# Substitutions in an antibody Fv against a helix-turn-helix domain protein

Target, a helix-turn-helix domain protein: MKGEDKLSFPENLARLQTERGETNYRLAKEIDVSQTSIKNWKESVCRPHPRQVKKLAKHYGVTVDVLLKSSDGQ

Starting Fv, numbered sequentially along each chain: VH: QVQLVQSGAEVKKPGASVKVSCKVSGYTYTDYQTHWVRQAPGKGLEWMGGFIRKTGKAIYAQKFQGRVTMTEDTSTDTAYMELSSLRSEDTAVYYCATNLMGGGYDNRDDPWGQGTLVTVSS VL: QSVVTQPPSVSAAPGQKVTISCSGSSSLIGDTYVSWYQQLPGTAPKLLIYDDDERASGIPDRFSGSKSGTSATLGITGLQTGDEADYYCGTFDQDLRSYVFGGGTKLTVL

The predicted pose of the binder on its target:
């Protein structure tokens, strides 16, 4: 079984939010983006810009690689 | 090699509908996006909407909301755009294009289709 | 009214360099990925640059992209007569959930 080995950015973001019990409203406020942006990222409509990825990484205390790659070694 | 091949030119009367197809081949992954962009004679590019295969949902430009439907037949990898209530100002070349919002892959080869002329005249 | 602005035309001699600007708001240009497209006369657009500064497959390195503040720039060096085309920038407006093209720039090689 390779549970989380296949996760990608939208799934990583959703997982990190769930681990904190965090709403899109709270996240949007914390990283200074719109709730619509977070929705778009989670629905794979678009990707966050590197500046926004850095804000997310700082917010969650993880590296950019943890956010952007699946756990099976992108 | 990725290819997008579109259906042939159409001549329509005002009030009719048109459905343009775009067959996508050559991707090694399944969650690409297919977008539709039109260009009226002598004008620039105008995005109409896109279909997000990962969610099975489309997003539409506000101007076309209510008149356009974008779908995909995943068994044939063929995208469709249907525009209803046609007017003369809908005369344009209609292009399909993939991954306009980016696919996250390096060294991209995301071509456009050859274009489909739709002429709306009485 | 275009939310993304390009000059309507630019020109230079063969062998020279040109730049084409693509300007908008901070939330539209500053915080998004910008792509550049070439449209040769009578043909479909072709992706040149994605993710602000990455060349698409098969695009020679005399084409470059950059971004500073609220302006993105396409650079073309060693101009050839075959570079005469319309050039468009494009980006996704996250709040409107809409892809936006600039108005296009006609490049003439004299």
């Amino acid at each position: 079984m390779k549970g989380e080995d296949k996760l990608s950015f939208p799934e990583n973001l959703a997982r990190l939010q769930t681990e904190r019990g965090e709403t899109n409203y709270r996240l949007a406020k914390e990283i200074d983006v719109s709730q619509t942006s977070i929705k778009n990222w989670k629905e794979s409509v678009c990707r966050p810009h590197p500046r926004q990825v850095k804000k997310l990484a700082k917010h969650y205390g993880v590296t950019v690689d943890v956010l952007l790659k699946s756990s099976d070694g992108q | 090699q990725v290819q997008l091949v579109q259906s042939g030119a159409e001549v329509k009367k005002p009030g009719a509908s048109v459905k343009v197809s775009c067959k996508v081949s050559g991707y090694t992954y399944t969650d690409y996006q297919t977008h539709w962009v039109r260009q009226a004679p002598g004008k620039g590019l105008e995005w109409m909407g896109g279909f997000i295969r990962k969610t099975g949902k489309a997003i539409y430009a506000q101007k076309f909301q209510g008149r356009v439907t974008m779908t995909e037949d995943t068994s044939t990898d063929t995208a469709y755009m249907e525009l209803s209530s046609l007017r003369s100002e809908d005369t344009a070349v209609y292009y399909c294009a993939t991954n306009l919002m980016g696919g996250g892959y390096d060294n991209r080869d995301d071509p456009w289709g050859q274009g489909t002329l739709v002429t709306v005249s009485s | 009214q275009s939310v993304v602005t390009q000059p309507p035309s630019v020109s230079a001699a063969p062998g020279q360099k040109v730049t084409i600007s693509c300007s908008g708001s901070s939330s539209l240009i500053g915080d998004t990925y910008v792509s550049w497209y070439q449209q040769l006369p009578g043909t479909a657009p072709k992706l040149l640059i994605y993710d602000d500064d990455e060349r698409a497959s098969g695009i020679p390195d005399r084409f470059s992209g950059s971004k500073s503040g609220t302006s993105a720039t396409l650079g073309i060096t060693g101009l050839q007569t075959g570079d005469e085309a319309d050039y468009y920038c494009g980006t996704f407006d996250q709040d409107l959930r809409s892809y936006v093209f600039g108005g296009g720039t006609k490049l003439t090689v004299l």

All structures, and all judgments of whether binding rose, fell or held, were computed rather than measured.

## 1. Light-chain D51W and F92D

In the starting parent sequence, light-chain Asp51 in CDR-L2 formed a salt bridge with target Arg47, and Phe92 in CDR-L3 lay against target Val45 and Cys46. With D51W and F92D, the binder was predicted to bind less avidly. No reliable pose emerged. Losing either the charge pair or the nonpolar contact could have been responsible.

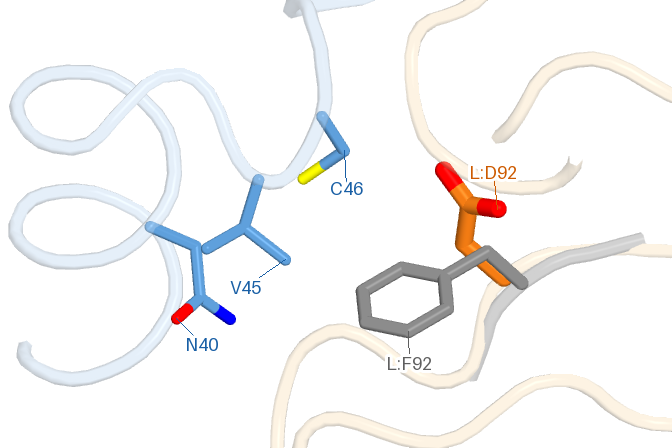
Light-chain F92D beside target Asn40, Val45 and Cys46, with the old side chain gray, the new one orange and target residues blue. Throughout, dashed lines are the polar contacts of just the one model drawn; the text follows the consensus of the predictions, so the two can differ.

## 2. Light-chain F92P

This candidate replaced only the ring covering target Val45 and Cys46. For the F92P variant, the computed affinity declined, and the complex could not be modelled with confidence. Proline probably covers too little of that patch, and may also strain the loop.

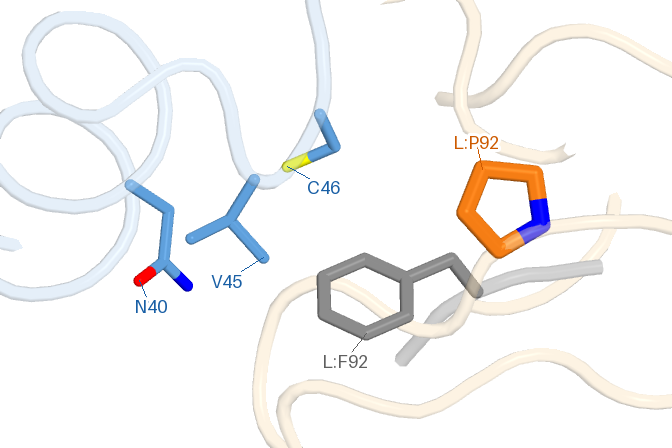
Light-chain F92P with target Asn40, Val45 and Cys46.

## 3. Heavy-chain I52T

Heavy-chain Ile52 in CDR-H2 only grazed target Glu43 and Ser44. The predicted effect of I52T was that binding got neither stronger nor weaker. Threonine still brushed Ser44, so there was apparently little to lose. The parent sequence stayed.

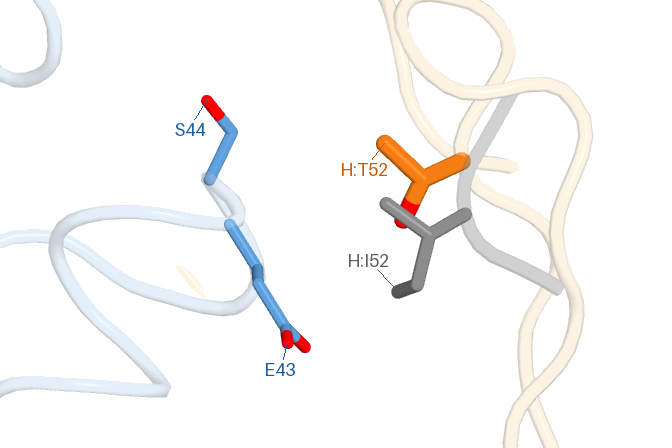
Heavy-chain I52T near target Glu43 and Ser44.

## 4. Light-chain I29N and Q94H

Light-chain Ile29 in CDR-L1 had no persistent target contact. Gln94 in CDR-L3 hydrogen-bonded to target Ser37 and Trp41, packed against Ser37 and Cys46, and bonded through its backbone to Asn40. What I29N and Q94H did to predicted binding was strengthen it greatly, and this candidate became the parent sequence.

Light-chain Asn29 also stayed clear of the target, while His94 kept the Ser37 packing and the backbone bond and added a side-chain bond to Asn40. The pose shifted: heavy-chain Ile52 met target Val45, and heavy-chain Met101 and Asn107 bonded to target Arg47, although light-chain Asp31 lost its salt bridge to target Arg51. The new seating may explain the gain, but neither substitution was tested alone.

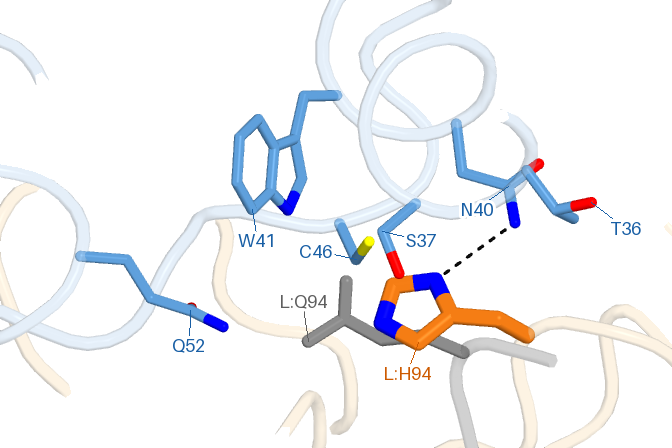
Light-chain Q94H among target Ser37, Asn40, Trp41 and Cys46.

## 5. Light-chain F92D

Light-chain Phe92 now rested on target Asn40, Val45 and Cys46. F92D was classified by the prediction as strongly affinity-reducing. Aspartate scarcely reached Cys46, and the backbone bond between heavy-chain Met101 and target Arg47 disappeared. A small, charged group is presumably poor cover for this largely nonpolar patch.

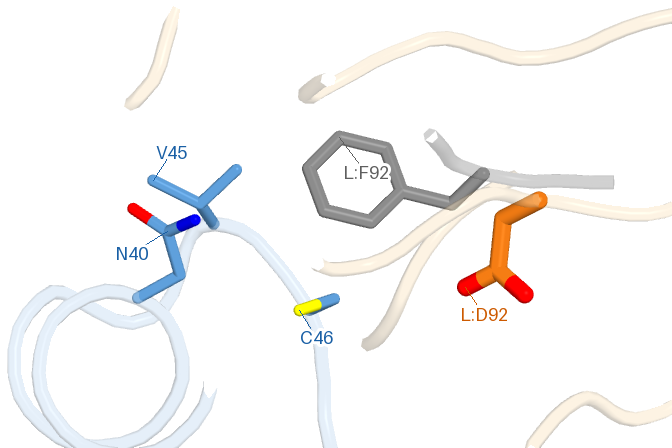
Light-chain F92D facing target Asn40, Val45 and Cys46.

## 6. Light-chain R97Y

Light-chain Arg97 in CDR-L3 hydrogen-bonded to target Asn40 and paired with Glu43, though it sat near the like charge of Lys39. The R97Y variant's modelled binding was far weaker than that of the parent sequence. Without a dependable pose the cause was unclear, but a rigid ring may fit badly on this polar helix face.

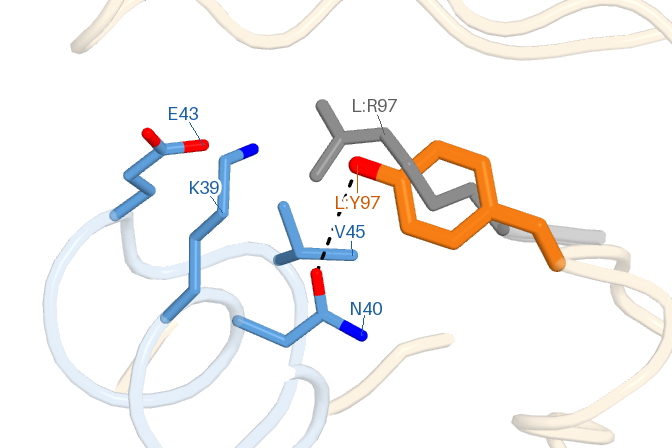
Light-chain R97Y with target Lys39, Asn40 and Glu43.

## 7. Light-chain D52N

Light-chain Asp52 in CDR-L2 formed a salt bridge with target Arg51. With D52N, the binder was expected to hold the target less avidly. It adopted a different pose, in which Asn52 merely skimmed target Arg26. Since asparagine keeps the size but drops the charge, the salt bridge probably helped set the orientation.

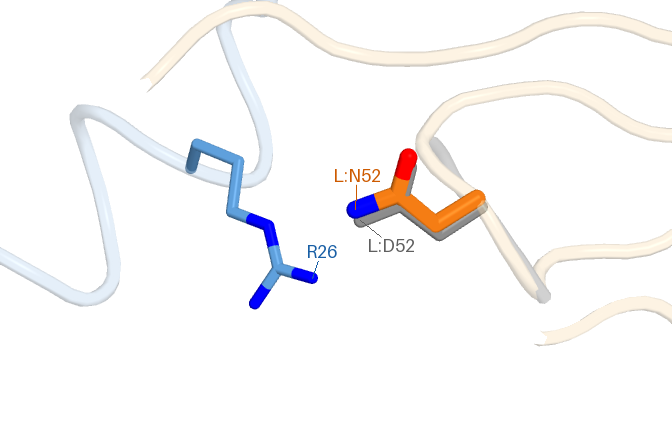
Light-chain D52N near target Arg26, with the old binder laid onto the new pose.

## 8. Heavy-chain I59L and Y105H

Heavy-chain Ile59 in CDR-H2 packed against target Val45, and Tyr105 in CDR-H3 against target Leu7. For the variant with I59L and Y105H, predicted affinity fell steeply. No trustworthy pose was found. Both substitutions altered hydrophobic contacts, and their effects could not be separated.

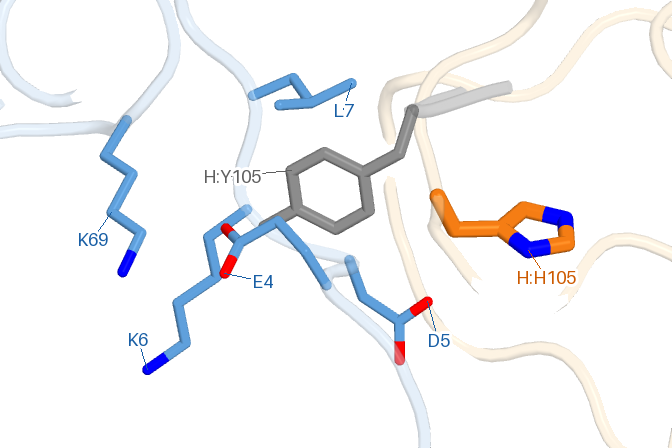
Heavy-chain Y105H near target Asp5, Lys6 and Leu7.

## 9. Light-chain Y33S

Light-chain Tyr33 in CDR-L1 lay on target Arg47 and His49 and hydrogen-bonded to the Arg47 backbone. The computed effect of Y33S was stronger binding, and it entered the parent sequence.

Serine hardly touched target His49. Light-chain Gly30 gained a backbone bond to target Gln52, while heavy-chain Asn107 lost its bond to target Arg47. The contacts did not fully explain the gain; removing the ring perhaps let neighboring loops settle better.

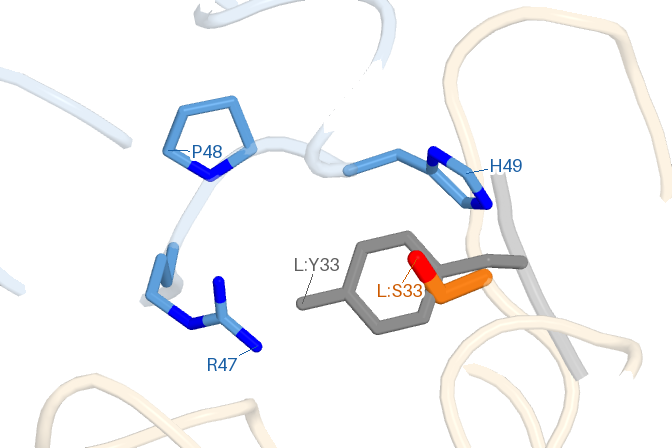
Light-chain Y33S beside target Arg47, Pro48 and His49.

## 10. Light-chain F92Y

Light-chain Phe92 still covered target Asn40, Val45 and Cys46. Adding a hydroxyl through F92Y weakened predicted binding. Yet tyrosine kept that packing and also hydrogen-bonded to Asn40, so the contacts gave no evident reason. In this setting the bond may not have repaid the cost of taking the hydroxyl out of water.

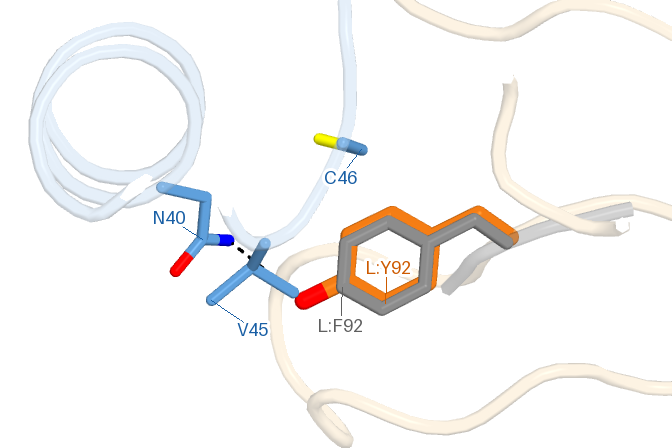
Light-chain F92Y against target Asn40, Val45 and Cys46.

## 11. Heavy-chain Y105R

Heavy-chain Tyr105 by now packed against target Leu7 and Leu68. The prediction classed Y105R as affinity-reducing. Arginine kept Leu7 and bonded to the backbone of target Asp5, but left Leu68 and brought positive charge close to target Arg47. Repulsion and poorer hydrophobic packing were plausible causes.

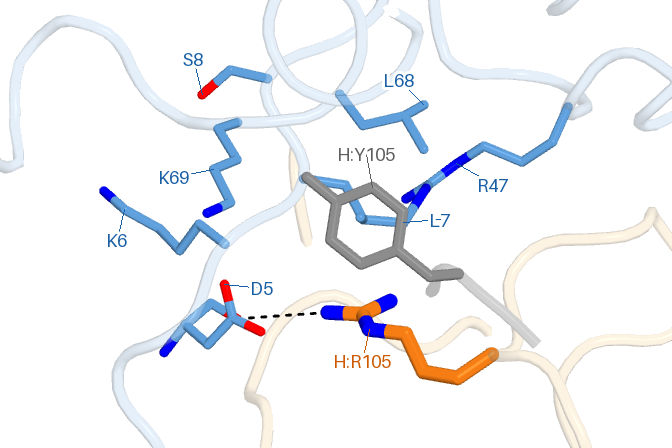
Heavy-chain Y105R among target Asp5, Leu7, Arg47 and Leu68.

## 12. Light-chain D51N

Light-chain Asp51 paired with target Arg47, bonded through its backbone to His49, and packed against His49 and Pro50. The D51N variant's computed binding was on par with that of the parent sequence, which was retained. Asparagine preserved all of this except the salt bridge, although heavy-chain Met101 lost its backbone bond to Arg47. Shape seemed to matter more than charge here.

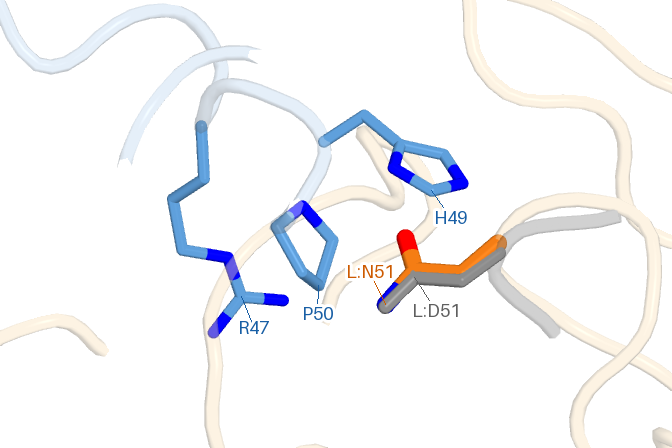
Light-chain D51N with target Arg47, His49 and Pro50.

## 13. Light-chain D51N and D52N

This candidate neutralized both light-chain Asp51, the partner of target Arg47, and Asp52, which engaged target His49 and Arg51. With D51N and D52N, the binder was predicted to bind far less avidly. Asn51 behaved as before, but Asn52 kept only a glancing contact with His49. Because D51N alone was tolerated, the loss pointed to Asp52, possibly compounded by stripping both charges opposite a basic surface.

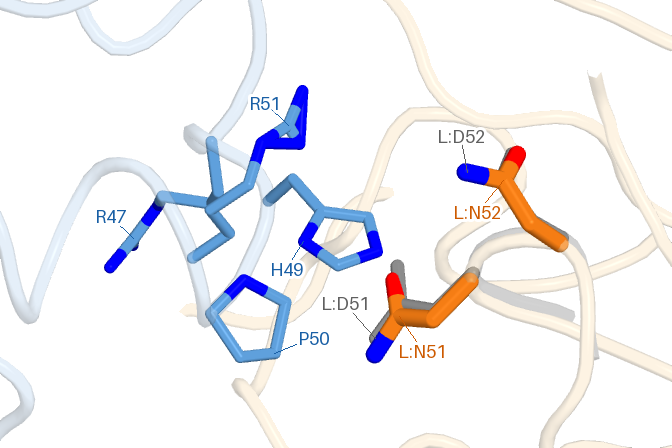
Light-chain D51N and D52N opposite target Arg47, His49, Pro50 and Arg51.

## 14. Light-chain D51T and H94F

Light-chain Asp51 sat against target Arg47, His49 and Pro50, while His94 packed on target Ser37 and hydrogen-bonded to Asn40. For the variant with D51T and H94F, modelled affinity dropped sharply. Thr51 retained only its packing on His49 and Pro50. Phe94 touched Ser37 and Cys46 but made no bond to Asn40, and light-chain Phe92 lost Asn40 too. Lost polar contacts at either site could account for the decline.

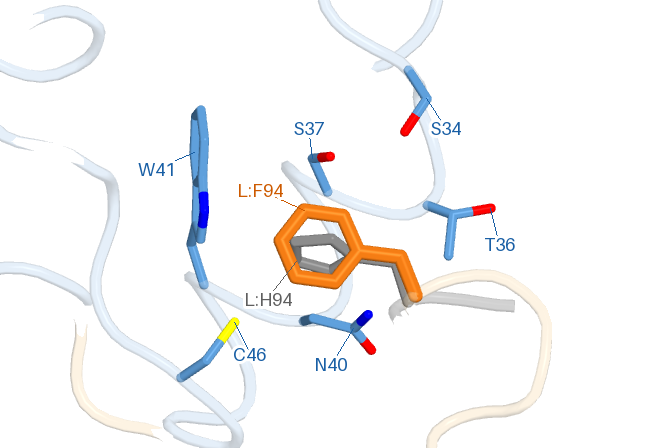
Light-chain H94F among target Ser37, Asn40, Trp41 and Cys46.

## 15. Heavy-chain G104Q

Heavy-chain Gly104 in CDR-H3 bonded through its backbone to target Arg47. The expected effect of G104Q was that binding got stronger, and it was carried into the parent sequence. Glutamine kept that bond without adding any, and heavy-chain Gln33 lost its bond to the backbone of target Ser44. The contacts did not explain the gain, though replacing glycine might have steadied the loop.

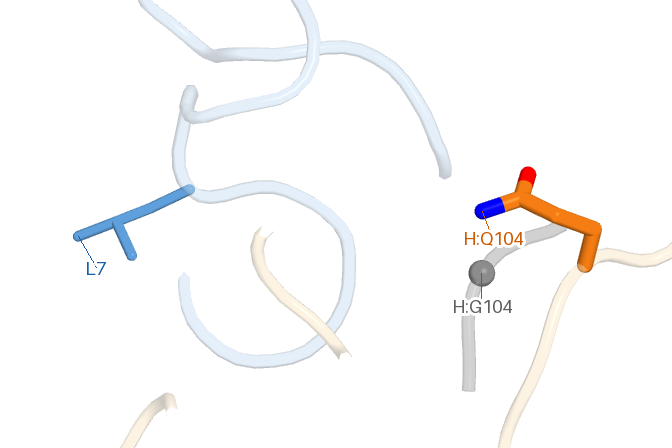
Heavy-chain G104Q near target Leu7.

## 16. Heavy-chain Y29M and light-chain D52R

Heavy-chain Tyr29 in CDR-H1 had no lasting target contact, whereas light-chain Asp52 engaged target His49 and Arg51. Together, Y29M and D52R greatly weakened predicted binding. Met29 stayed off the target, but Arg52 lay against the like charge of target Arg51. Contacts rearranged elsewhere, and heavy-chain Lys54 lost its salt bridge to target Glu11. Charge reversal was the likelier cause, given D52N, but Y29M could not be excluded.

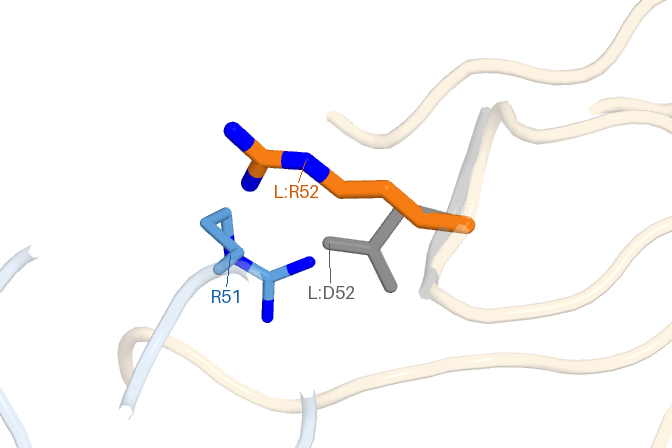
Light-chain D52R beside target Arg51, with the old binder laid onto the new pose.

## 17. Light-chain F92Y and R97E

Light-chain Phe92 covered target Asn40, Val45 and Cys46, and Arg97 engaged Asn40 and Glu43 near Lys39. The pair F92Y and R97E was classified computationally as affinity-neutral and was not kept. Tyr92 packed only on Val45, and Glu97 made no stable contact. Light-chain His94 gained packing on target Thr36 and Asn40. Those adjustments, or relief of repulsion from Lys39, may have offset the losses, so Arg97 was apparently dispensable in this combination.

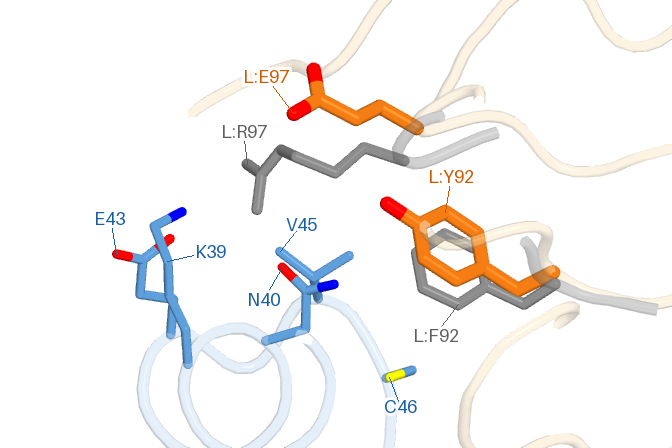
Light-chain F92Y and R97E with target Lys39, Asn40, Glu43, Val45 and Cys46.

## 18. Heavy-chain I59V

Heavy-chain Ile59 now made only marginal contact with target Val45. The I59V variant's predicted binding matched that of the parent sequence, which stood. Valine packed against Val45, suggesting that either β-branched side chain suits this spot.

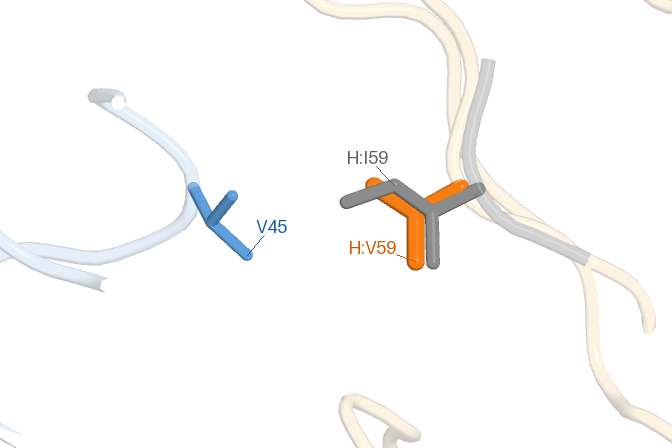
Heavy-chain I59V beside target Val45.

## The final design and what the target wants

The best design was candidate 15, carrying light-chain I29N, Y33S and Q94H and heavy-chain G104Q. It had a confidently modelled interface and was predicted to bind far better than the start.

Final sequence: VH: QVQLVQSGAEVKKPGASVKVSCKVSGYTYTDYQTHWVRQAPGKGLEWMGGFIRKTGKAIYAQKFQGRVTMTEDTSTDTAYMELSSLRSEDTAVYYCATNLMGGQYDNRDDPWGQGTLVTVSS VL: QSVVTQPPSVSAAPGQKVTISCSGSSSLNGDTSVSWYQQLPGTAPKLLIYDDDERASGIPDRFSGSKSGTSATLGITGLQTGDEADYYCGTFDHDLRSYVFGGGTKLTVL

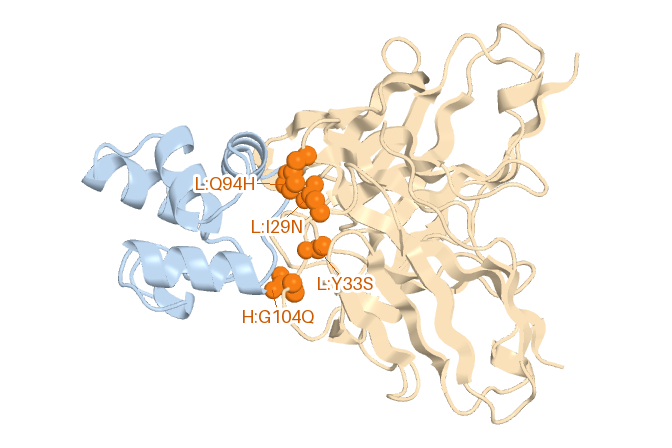
The final complex, with the target pale blue, the binder pale orange and side chains that differ from the start as orange spheres.

The predictions favored nonpolar cover for target Val45 and Cys46, supplied by light-chain Phe92 and heavy-chain Met101. Aspartate, proline and tyrosine each fared worse as lone replacements for Phe92. Beside target Ser37 and Asn40, they favored designs with a hydrogen-bonding histidine at light-chain 94, though its contribution was never isolated. Light-chain Arg97 paired with target Glu43, and tyrosine was a poor substitute.

Along the target's basic stretch from Arg47 to Arg51, the predictions favored an acid at light-chain 52, aspartate or asparagine at 51, and a small serine at 33. On the heavy chain, CDR-H3 held target Arg47 through backbone bonds, with glutamine preferred to glycine at 104 and aromatic Tyr105 finally resting against target Pro50, Val53 and Leu68. The main things to avoid were charge on the Val45 patch, added positive charge near target Arg47 or Arg51, and neutralizing light-chain Asp52.